# Antibody Fv variants against an Hpt domain protein

The target is an Hpt domain protein from Alphaproteobacteria.

Target sequence: MSSLQPNGDDPIDLAHLDNFTSGDKTLQSDVLKLFLDHVPAYLDQLDDTTSDQRKEQLHRLKGTARSVGAWPLAKLAEKAEQADFDEQLPLIRAMREEFARLKAFLP

Starting Fv, numbered sequentially along each chain: VH: EVQLLESGGGLVRPGGSLRLSCAASEFFDDLDVMVWVRQAPGKGLEWVSAILRSGGSTYYADSVKSRFTISRDNSKNTLYLQMNSLRAEDTAVYYCARRHIFYAGDKLLWGRGTLVTVSS VL: QSVLTQPPSVSAAPGQKVAVSCSGSSSNFGRRLISWYQQLPGTAPKLLIYDDNDRPSGIPDRFSGSKSGTSATLGITGLQTGDEADYYCGTLRLKSFTNVFGGGTRLTVL

Predicted starting complex, target first:
Amino acid sequence: MSSLQPNGDDPIDLAHLDNFTSGDKTLQSDVLKLFLDHVPAYLDQLDDTTSDQRKEQLHRLKGTARSVGAWPLAKLAEKAEQADFDEQLPLIRAMREEFARLKAFLP
Amino acid sequence: EVQLLESGGGLVRPGGSLRLSCAASEFFDDLDVMVWVRQAPGKGLEWVSAILRSGGSTYYADSVKSRFTISRDNSKNTLYLQMNSLRAEDTAVYYCARRHIFYAGDKLLWGRGTLVTVSS
Amino acid sequence: QSVLTQPPSVSAAPGQKVAVSCSGSSSNFGRRLISWYQQLPGTAPKLLIYDDNDRPSGIPDRFSGSKSGTSATLGITGLQTGDEADYYCGTLRLKSFTNVFGGGTRLTVL
């Protein structure tokens, strides 16, 4: 069982998530479930190589990650948002790996 | 683009009741948070109530707790505010508004408002 | 008690620029994201700025937002008579999903 103490490398800042959900553990669980259920679809939409909308989707994913305290994922989304179209694929792969790390971190 | 249209405002005596409705032009998303905000004549904006689409969690300003009930009918894409035991200080334009659960700040999309007047 | 404080009024001439301030009494103001709303006379509020400095589609770039320390600022350049309105800052109180608004600032364009 990994430590629940915050550090800079944790995939999610649980103290931030607690503040976001007003200390309501039921709301926290519901919000986290919504996050975990929707992020895979956001990531799949980024693989559309013909879309000029990739920047908008990266911005959306960045905002979603920030709201729950998923800072490493948010930073990758920000980097990808700022990158040239052809340089985005390695960053998107890193985002998928980071999301998997986040899922494994959660009980 | 989502459009929000409030209805149900009017003149009511102190102690009376009204139910406000807010119809949305598109179906509510399970990520939406719907809110009511009011503005008394010549005054600023005051948050009144919020409801999460998922889970049914509701929140109220202290000034309206126990008197107002927020609810929704997702099949009709409609938000409601049941207002009971109305007081003169409840007189205001009531706005329906929408935000997304994952925005940390408020990013409200506003309806056009409906006027509630509480007067003898 | 997350009260957002705005000056009650500001004024400037057409073509000039103006700044509207918004400050918080909460110690975690810097972590909050600030939005700005324009309310033209007799109309509903309209989103001008969100996430401190982002503009929705259709908002011209003469409207800008910034935040430093415990204060957020709405900047308006190239003032037009149609900018005469009430301007509100707003944020989300993290504890309860409560929307908090400043008291509003009336802009007069002379």
């Amino acid at each position: 069982m990994s430590s629940l103490q915050p550090n800079g490398d944790d995939p999610i800042d649980l103290a931030h998530l607690d503040n976001f959900t007003s200390g309501d553990k039921t709301l926290q669980s519901d919000v986290l479930k919504l996050f975990l259920d929707h992020v895979p679809a956001y990531l799949d939409q980024l693989d559309d190589t013909t879309s000029d909308q990739r920047k908008e989707q990266l911005h959306r994913l960045k905002g979603t990650a920030r709201s729950v305290g998923a800072w490493p994922l948010a930073k990758l989304a920000e980097k990808a948002e700022q990158a040239d179209f052809d340089e985005q694929l390695p960053l998107i792969r890193a985002m998928r790996e980071e999301f998997a790390r986040l899922k494994a971190f959660l009980p | 683009e989502v459009q929000l249209l409030e209805s149900g405002g009017g003149l009511v005596r102190p102690g009376g009741s009204l139910r406000l409705s807010c119809a949305a032009s598109e179906f509510f998303d399970d990520l939406d948070v719907m809110v009511w905000v009011r503005q008394a004549p010549g005054k600023g904006l005051e948050w009144v109530s919020a409801i999460l689409r998922s889970g049914g969690s509701t929140y109220y300003a202290d000034s309206v707790k126990s008197r107002f009930t927020i609810s929704r009918d997702n099949s009709k894409n409609t938000l409601y505010l049941q207002m009971n035991s109305l007081r003169a200080e409840d007189t205001a334009v009531y706005y329906c508004a929408r935000r997304h659960i994952f925005y940390a700040g408020d990013k409200l999309l506003w309806g056009r408002g409906t006027l509630v007047t509480v007067s003898s | 008690q997350s009260v957002l404080t705005q000056p009650p009024s500001v004024s400037a001439a057409p073509g000039q620029k103006v700044a509207v301030s918004c400050s918080g009494s909460s110690s975690n103001f810097g972590r909050r994201l600030i939005s700005w709303y324009q309310q033209l006379p007799g109309t509903a509020p309209k989103l001008l700025i969100y996430d401190d400095n982002d503009r929705p589609s259709g908002i011209p770039d003469r409207f800008s937002g910034s935040k430093s320390g415990t204060s957020a600022t709405l900047g308006i350049t190239g003032l037009q008579t149609g900018d005469e309105a009430d301007y509100y800052c707003g944020t989300l109180r993290l504890k309860s999903f409560t929307n908090v608004f400043g008291g509003g600032t009336r802009l007069t364009v002379l």

All structures and binding outcomes here are computed, and none is measured.

## Light R to Y at position 32

With R to Y at light position 32, predicted affinity is about unchanged. Neither side chain in this CDR-L1 position holds a contact with the target. The template, meaning the best design so far, remains the starting Fv.

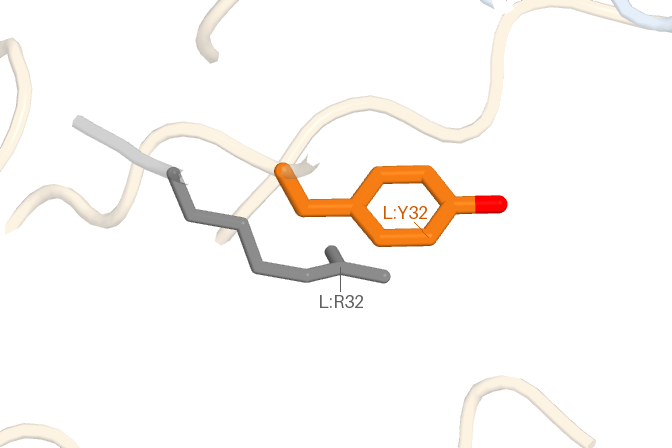
Light R to Y at position 32, with the old side chain gray, the new one orange, and no target residue (otherwise blue) close enough to draw. The close-ups each come from a single predicted structure, whose polar contacts are dashed; the discussion ignores those that don't recur across predictions.

## Heavy S to D at position 54 and F to W at position 102

Together, heavy S to D at position 54 and F to W at position 102 are expected to hurt. S54 makes no lasting contact, whereas F102 in CDR-H3 rests against target L34, F35, T64 and V68. The variant cannot be placed reliably and is dropped. Tryptophan may overfill that largely hydrophobic site, but the two edits cannot be separated.

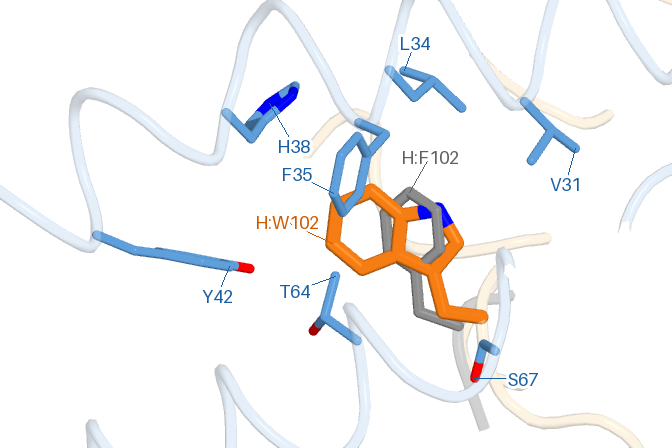
Heavy F to W at position 102, with target V31, L34, F35, H38, Y42, T64 and S67.

## Heavy H to R at position 100

Changing H to R at heavy position 100 is expected to make little difference. H100 only grazes target Y42. The variant's placement is uncertain, so what arginine does is unclear, and the template stays.

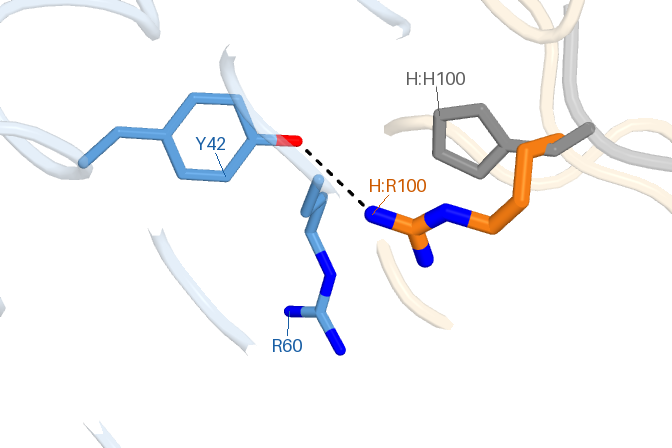
Heavy H to R at position 100, with target Y42 and R60.

## Light F to N at position 97

The variant with F to N at light position 97 is expected to be a weaker binder. F97 in CDR-L3 covers target F20 and L27, and with asparagine no dependable binding arrangement emerges. A small polar amide probably cannot replace the ring on this nonpolar patch, so F97 stays.

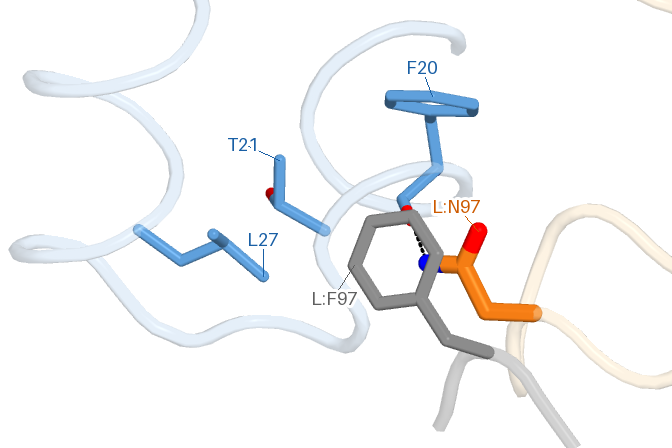
Light F to N at position 97, with target F20, T21 and L27.

## Heavy A to P at position 104

A to P at heavy position 104 is expected to help. A104 brushes target F20 and S67, while proline makes no lasting contact. However, neighboring Y103 now lies against target H59 and hydrogen-bonds to it, and heavy Y59 reaches target L27, although heavy F102 loses its backbone hydrogen bond to target S67. Proline may hold CDR-H3 in a shape that presents Y103. This variant becomes the template.

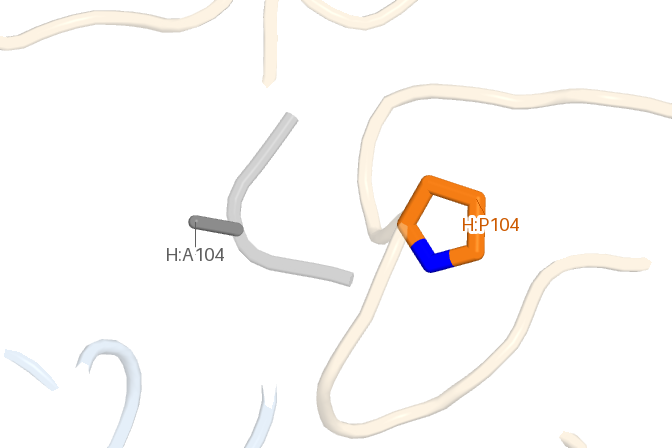
Heavy A to P at position 104, with the old binder laid onto the new pose and no target residue close enough to draw.

## Heavy P to E at position 104

Predicted affinity is lower with P to E at heavy position 104. Unlike proline, glutamate engages the target, forming a salt bridge with R66. Yet heavy Y103 lets go of target H59 and G63, suggesting that loop shape matters more than the new charge pair. P104 is kept.

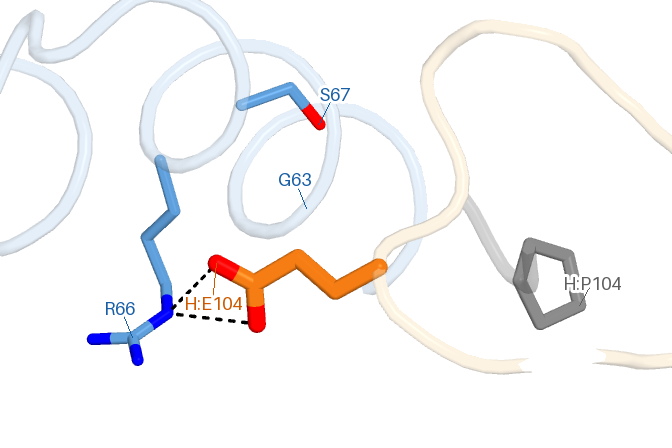
Heavy P to E at position 104, with target G63, R66 and S67 and the old binder laid onto the new pose.

## Light D to K at position 54 and R to G at position 93

Combining light D to K at position 54 with R to G at position 93 is expected to give a weaker binder. Position 54 in CDR-L2 loses its faint contact with target H59, while G93, unlike R93, grazes target S22. The binder shifts: heavy Y59 trades target L27 for a hydrogen bond to target D30, and heavy Y103 leaves H59. New contacts from heavy I101 and the F102 backbone apparently do not compensate. Neither edit can be singled out, and both are dropped.

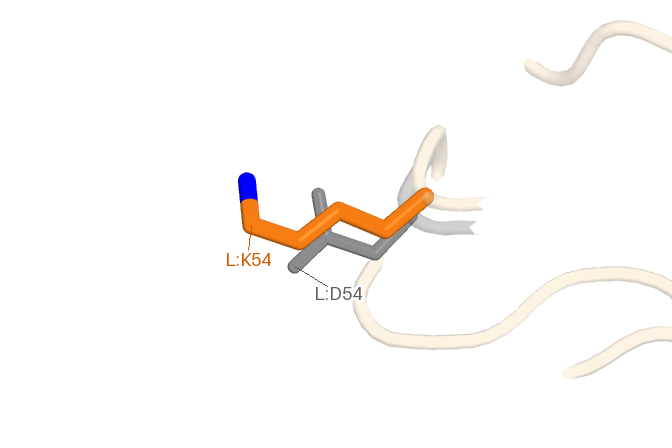
Light D to K at position 54, with the old binder laid onto the new pose and no target residue close enough to draw.

## Light S to A at position 96

With S to A at light position 96, predicted affinity is higher. S96 has a backbone hydrogen bond with target S22, whereas alanine only skims S22 and L27, and light F97 loses target F20. A methyl group may suit these partly nonpolar surroundings, but the contacts do not explain the gain. A96 joins the template.

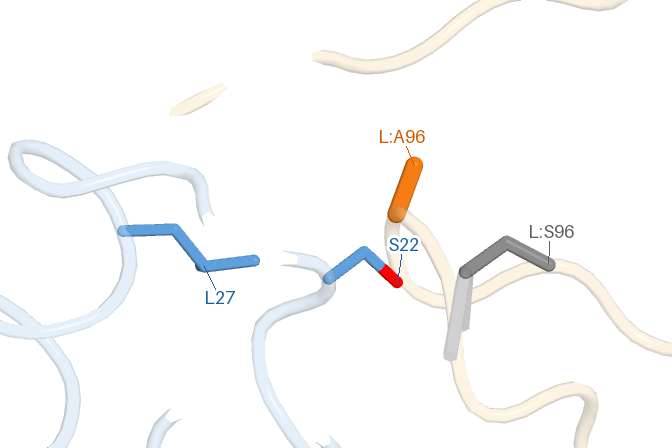
Light S to A at position 96, with target S22 and L27.

## Light D to K at position 54

On its own, D to K at light position 54 is expected to hurt. Lysine loses aspartate's slight contact with target H59, and heavy Y103 also comes away from H59. That loss seems to outweigh a new contact between light A96 and target F20. The template stays.

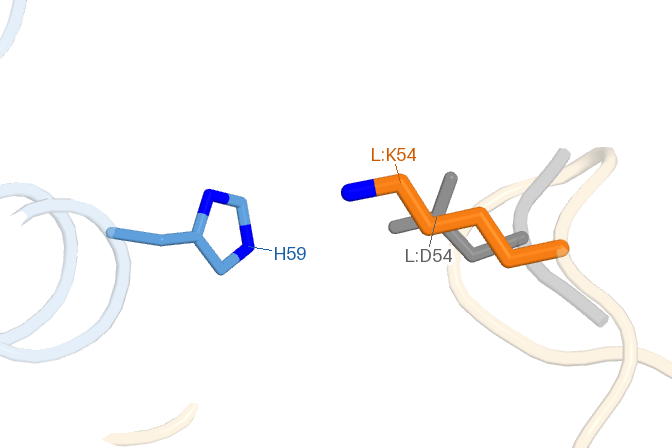
Light D to K at position 54, with target H59.

## Heavy S to W at position 54

S to W at heavy position 54 is expected to yield a weaker binder. Serine in CDR-H2 just reaches target L34, while tryptophan lies across L34 and H38. Heavy L31 loses L34, so the large ring may simply displace an existing partner. S54 remains.

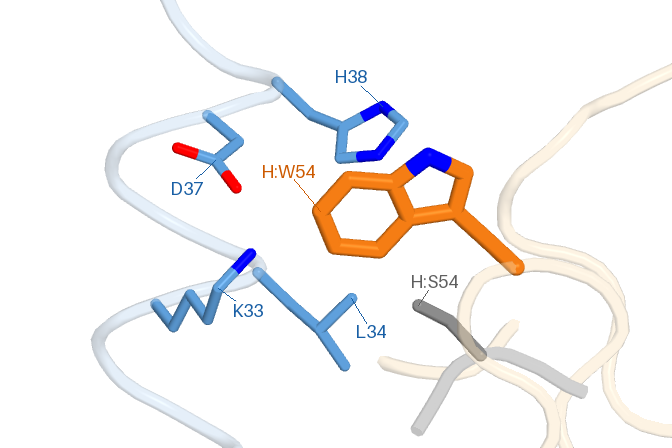
Heavy S to W at position 54, with target K33, L34, D37 and H38.

## Heavy I to W at position 101

Predicted affinity is much lower with I to W at heavy position 101. Isoleucine sits at the edge of target F20, V31 and L34, and the tryptophan variant has no reliable placement. There may be too little room for an indole next to heavy F102. I101 is retained.

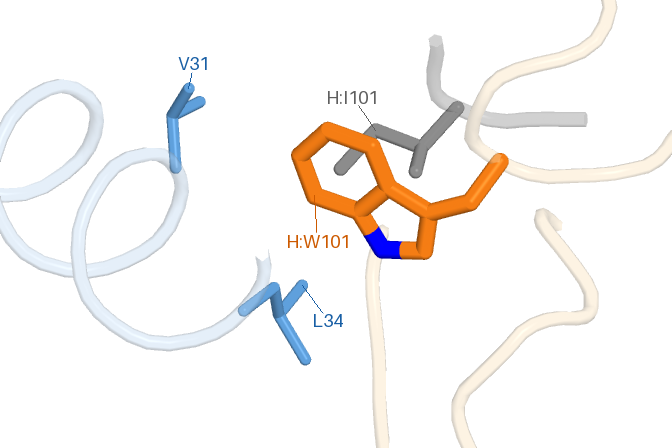
Heavy I to W at position 101, with target V31 and L34.

## Heavy G to S at position 55 and light D to K at position 54

The variant pairing heavy G to S at position 55 with light D to K at position 54 is expected to be a stronger binder. G55 has no lasting contact, but serine meets target D30 and hydrogen-bonds to it, a natural role for a hydroxyl beside a carboxylate. Light K54 now rests against target H59, and light A96 gains target F20. K54 alone is expected to hurt and S55 is untested alone, so the gain belongs to the pair. Both enter the template.

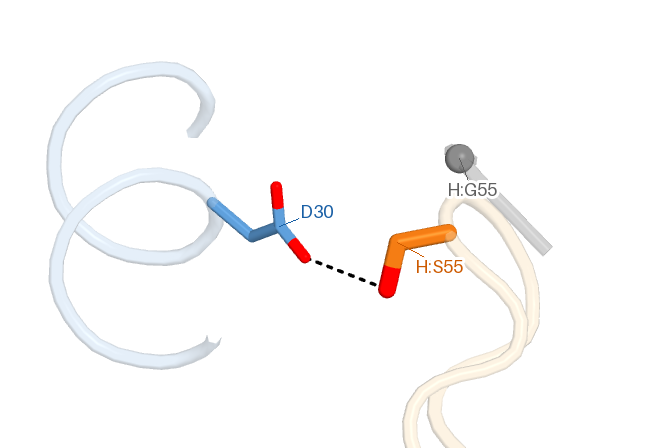
Heavy G to S at position 55, with target D30.

## Heavy P to E at position 104

On this template, P to E at heavy position 104 is expected to hurt greatly. Where proline makes no contact, glutamate merely brushes target H59. Light D51 loses its hydrogen bond to H59, and light A96 loses both its backbone hydrogen bond and its packing with target F20. Proline again appears to support contacts made by others, and it stays.

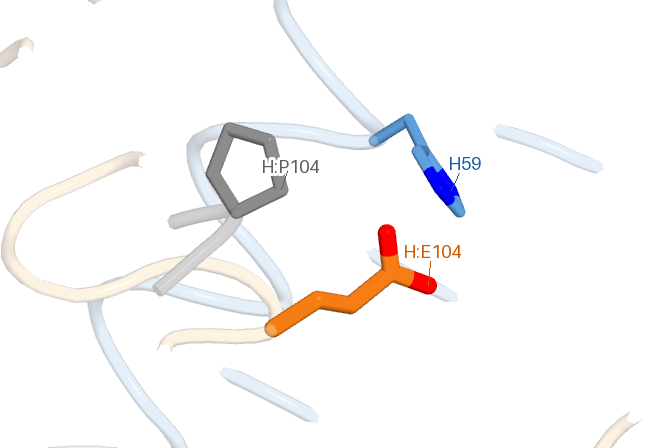
Heavy P to E at position 104, with target H59.

## Heavy D to E at position 30

D to E at heavy position 30 leaves predicted affinity about level. Aspartate in CDR-H1 grazes target L34, the longer glutamate settles against L34 and H38, and heavy H100 gains a hydrogen bond to target R60. These extra contacts bring no evident benefit, so the template stands.

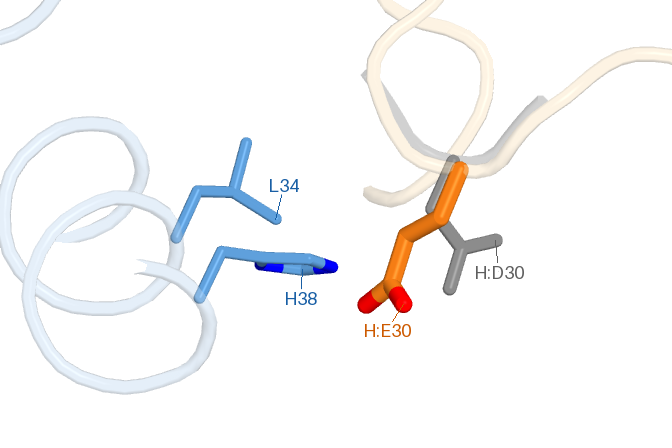
Heavy D to E at position 30, with target L34 and H38.

## Heavy R to W at position 53

With R to W at heavy position 53, the Fv is expected to be a much weaker binder. Neither residue holds a target contact, but the binder moves. Heavy Y59 leaves target L27 and heavy Y103 leaves target H59, despite gains at target H38, L34 and S22. The effect is probably indirect, perhaps through CDR-H2 shape. R53 is kept.

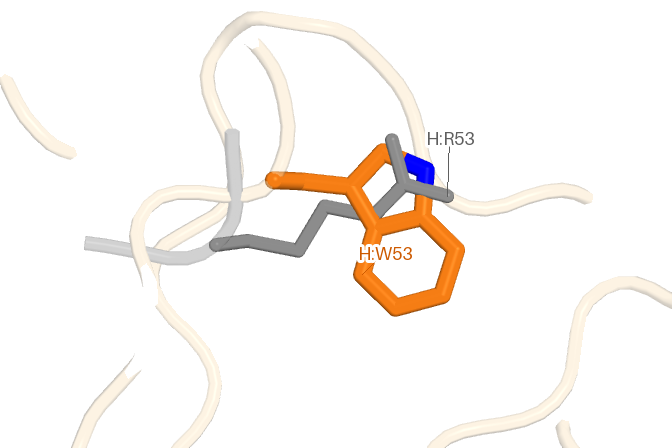
Heavy R to W at position 53, with no target residue close enough to draw.

## Heavy D to G at position 106

Replacing D with G at heavy position 106 makes predicted affinity far lower. Neither residue engages the target, yet heavy Y103 loses target H59 and light A96 loses its backbone hydrogen bond with target F20. Glycine may loosen CDR-H3. D106 stays.

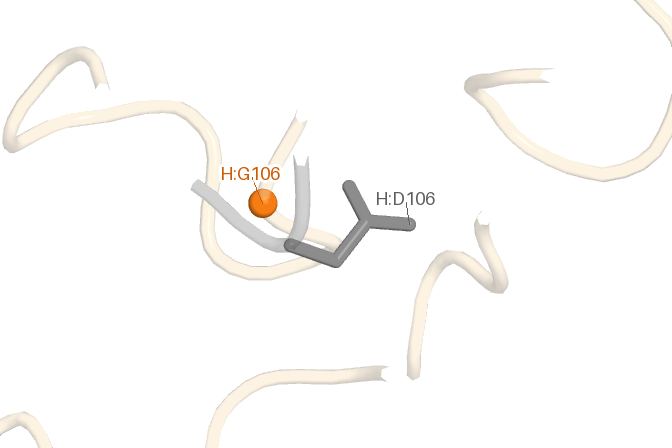
Heavy D to G at position 106, with no target residue close enough to draw.

## The resulting design

The best design carries heavy S55 and P104 with light K54 and A96. It is expected to be a much stronger binder than the starting Fv, and its interface is modelled with moderate confidence.

Final sequence: VH: EVQLLESGGGLVRPGGSLRLSCAASEFFDDLDVMVWVRQAPGKGLEWVSAILRSSGSTYYADSVKSRFTISRDNSKNTLYLQMNSLRAEDTAVYYCARRHIFYPGDKLLWGRGTLVTVSS VL: QSVLTQPPSVSAAPGQKVAVSCSGSSSNFGRRLISWYQQLPGTAPKLLIYDDNKRPSGIPDRFSGSKSGTSATLGITGLQTGDEADYYCGTLRLKAFTNVFGGGTRLTVL

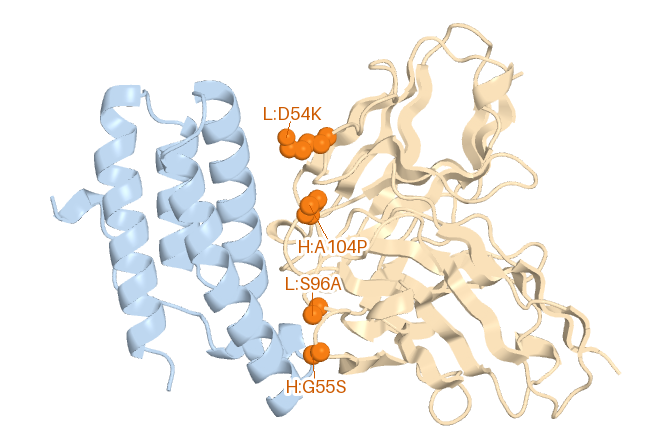
The whole final complex, with the target pale blue, the binder pale orange and side chains that differ from the start as orange spheres.

## What the target wants from a binder

The predictions favor hydrophobic cover for the target's nonpolar helical surface. Heavy F102 sits centrally against target F20, V31, L34, F35, T64, S67 and V68. Heavy L31 and L52 flank target L34, while light F97 and heavy Y59 cover target L27.

Around this core, they favor well-placed hydrogen bonds: the hydroxyls of heavy S55 and S57 to target D30, the backbone of the small light A96 to target F20, and heavy Y103 and light D51 to target H59. Predicted affinity is lower in every variant seen to lose the Y103 contact with H59.

They also favor keeping heavy P104, D106 and R53, which seem to support the interface without touching the target. They disfavor tryptophan at heavy positions 53, 54 and 101, asparagine at light 97, and light K54 without heavy S55. A new contact, even a salt bridge, is not expected to help if it costs the central ones.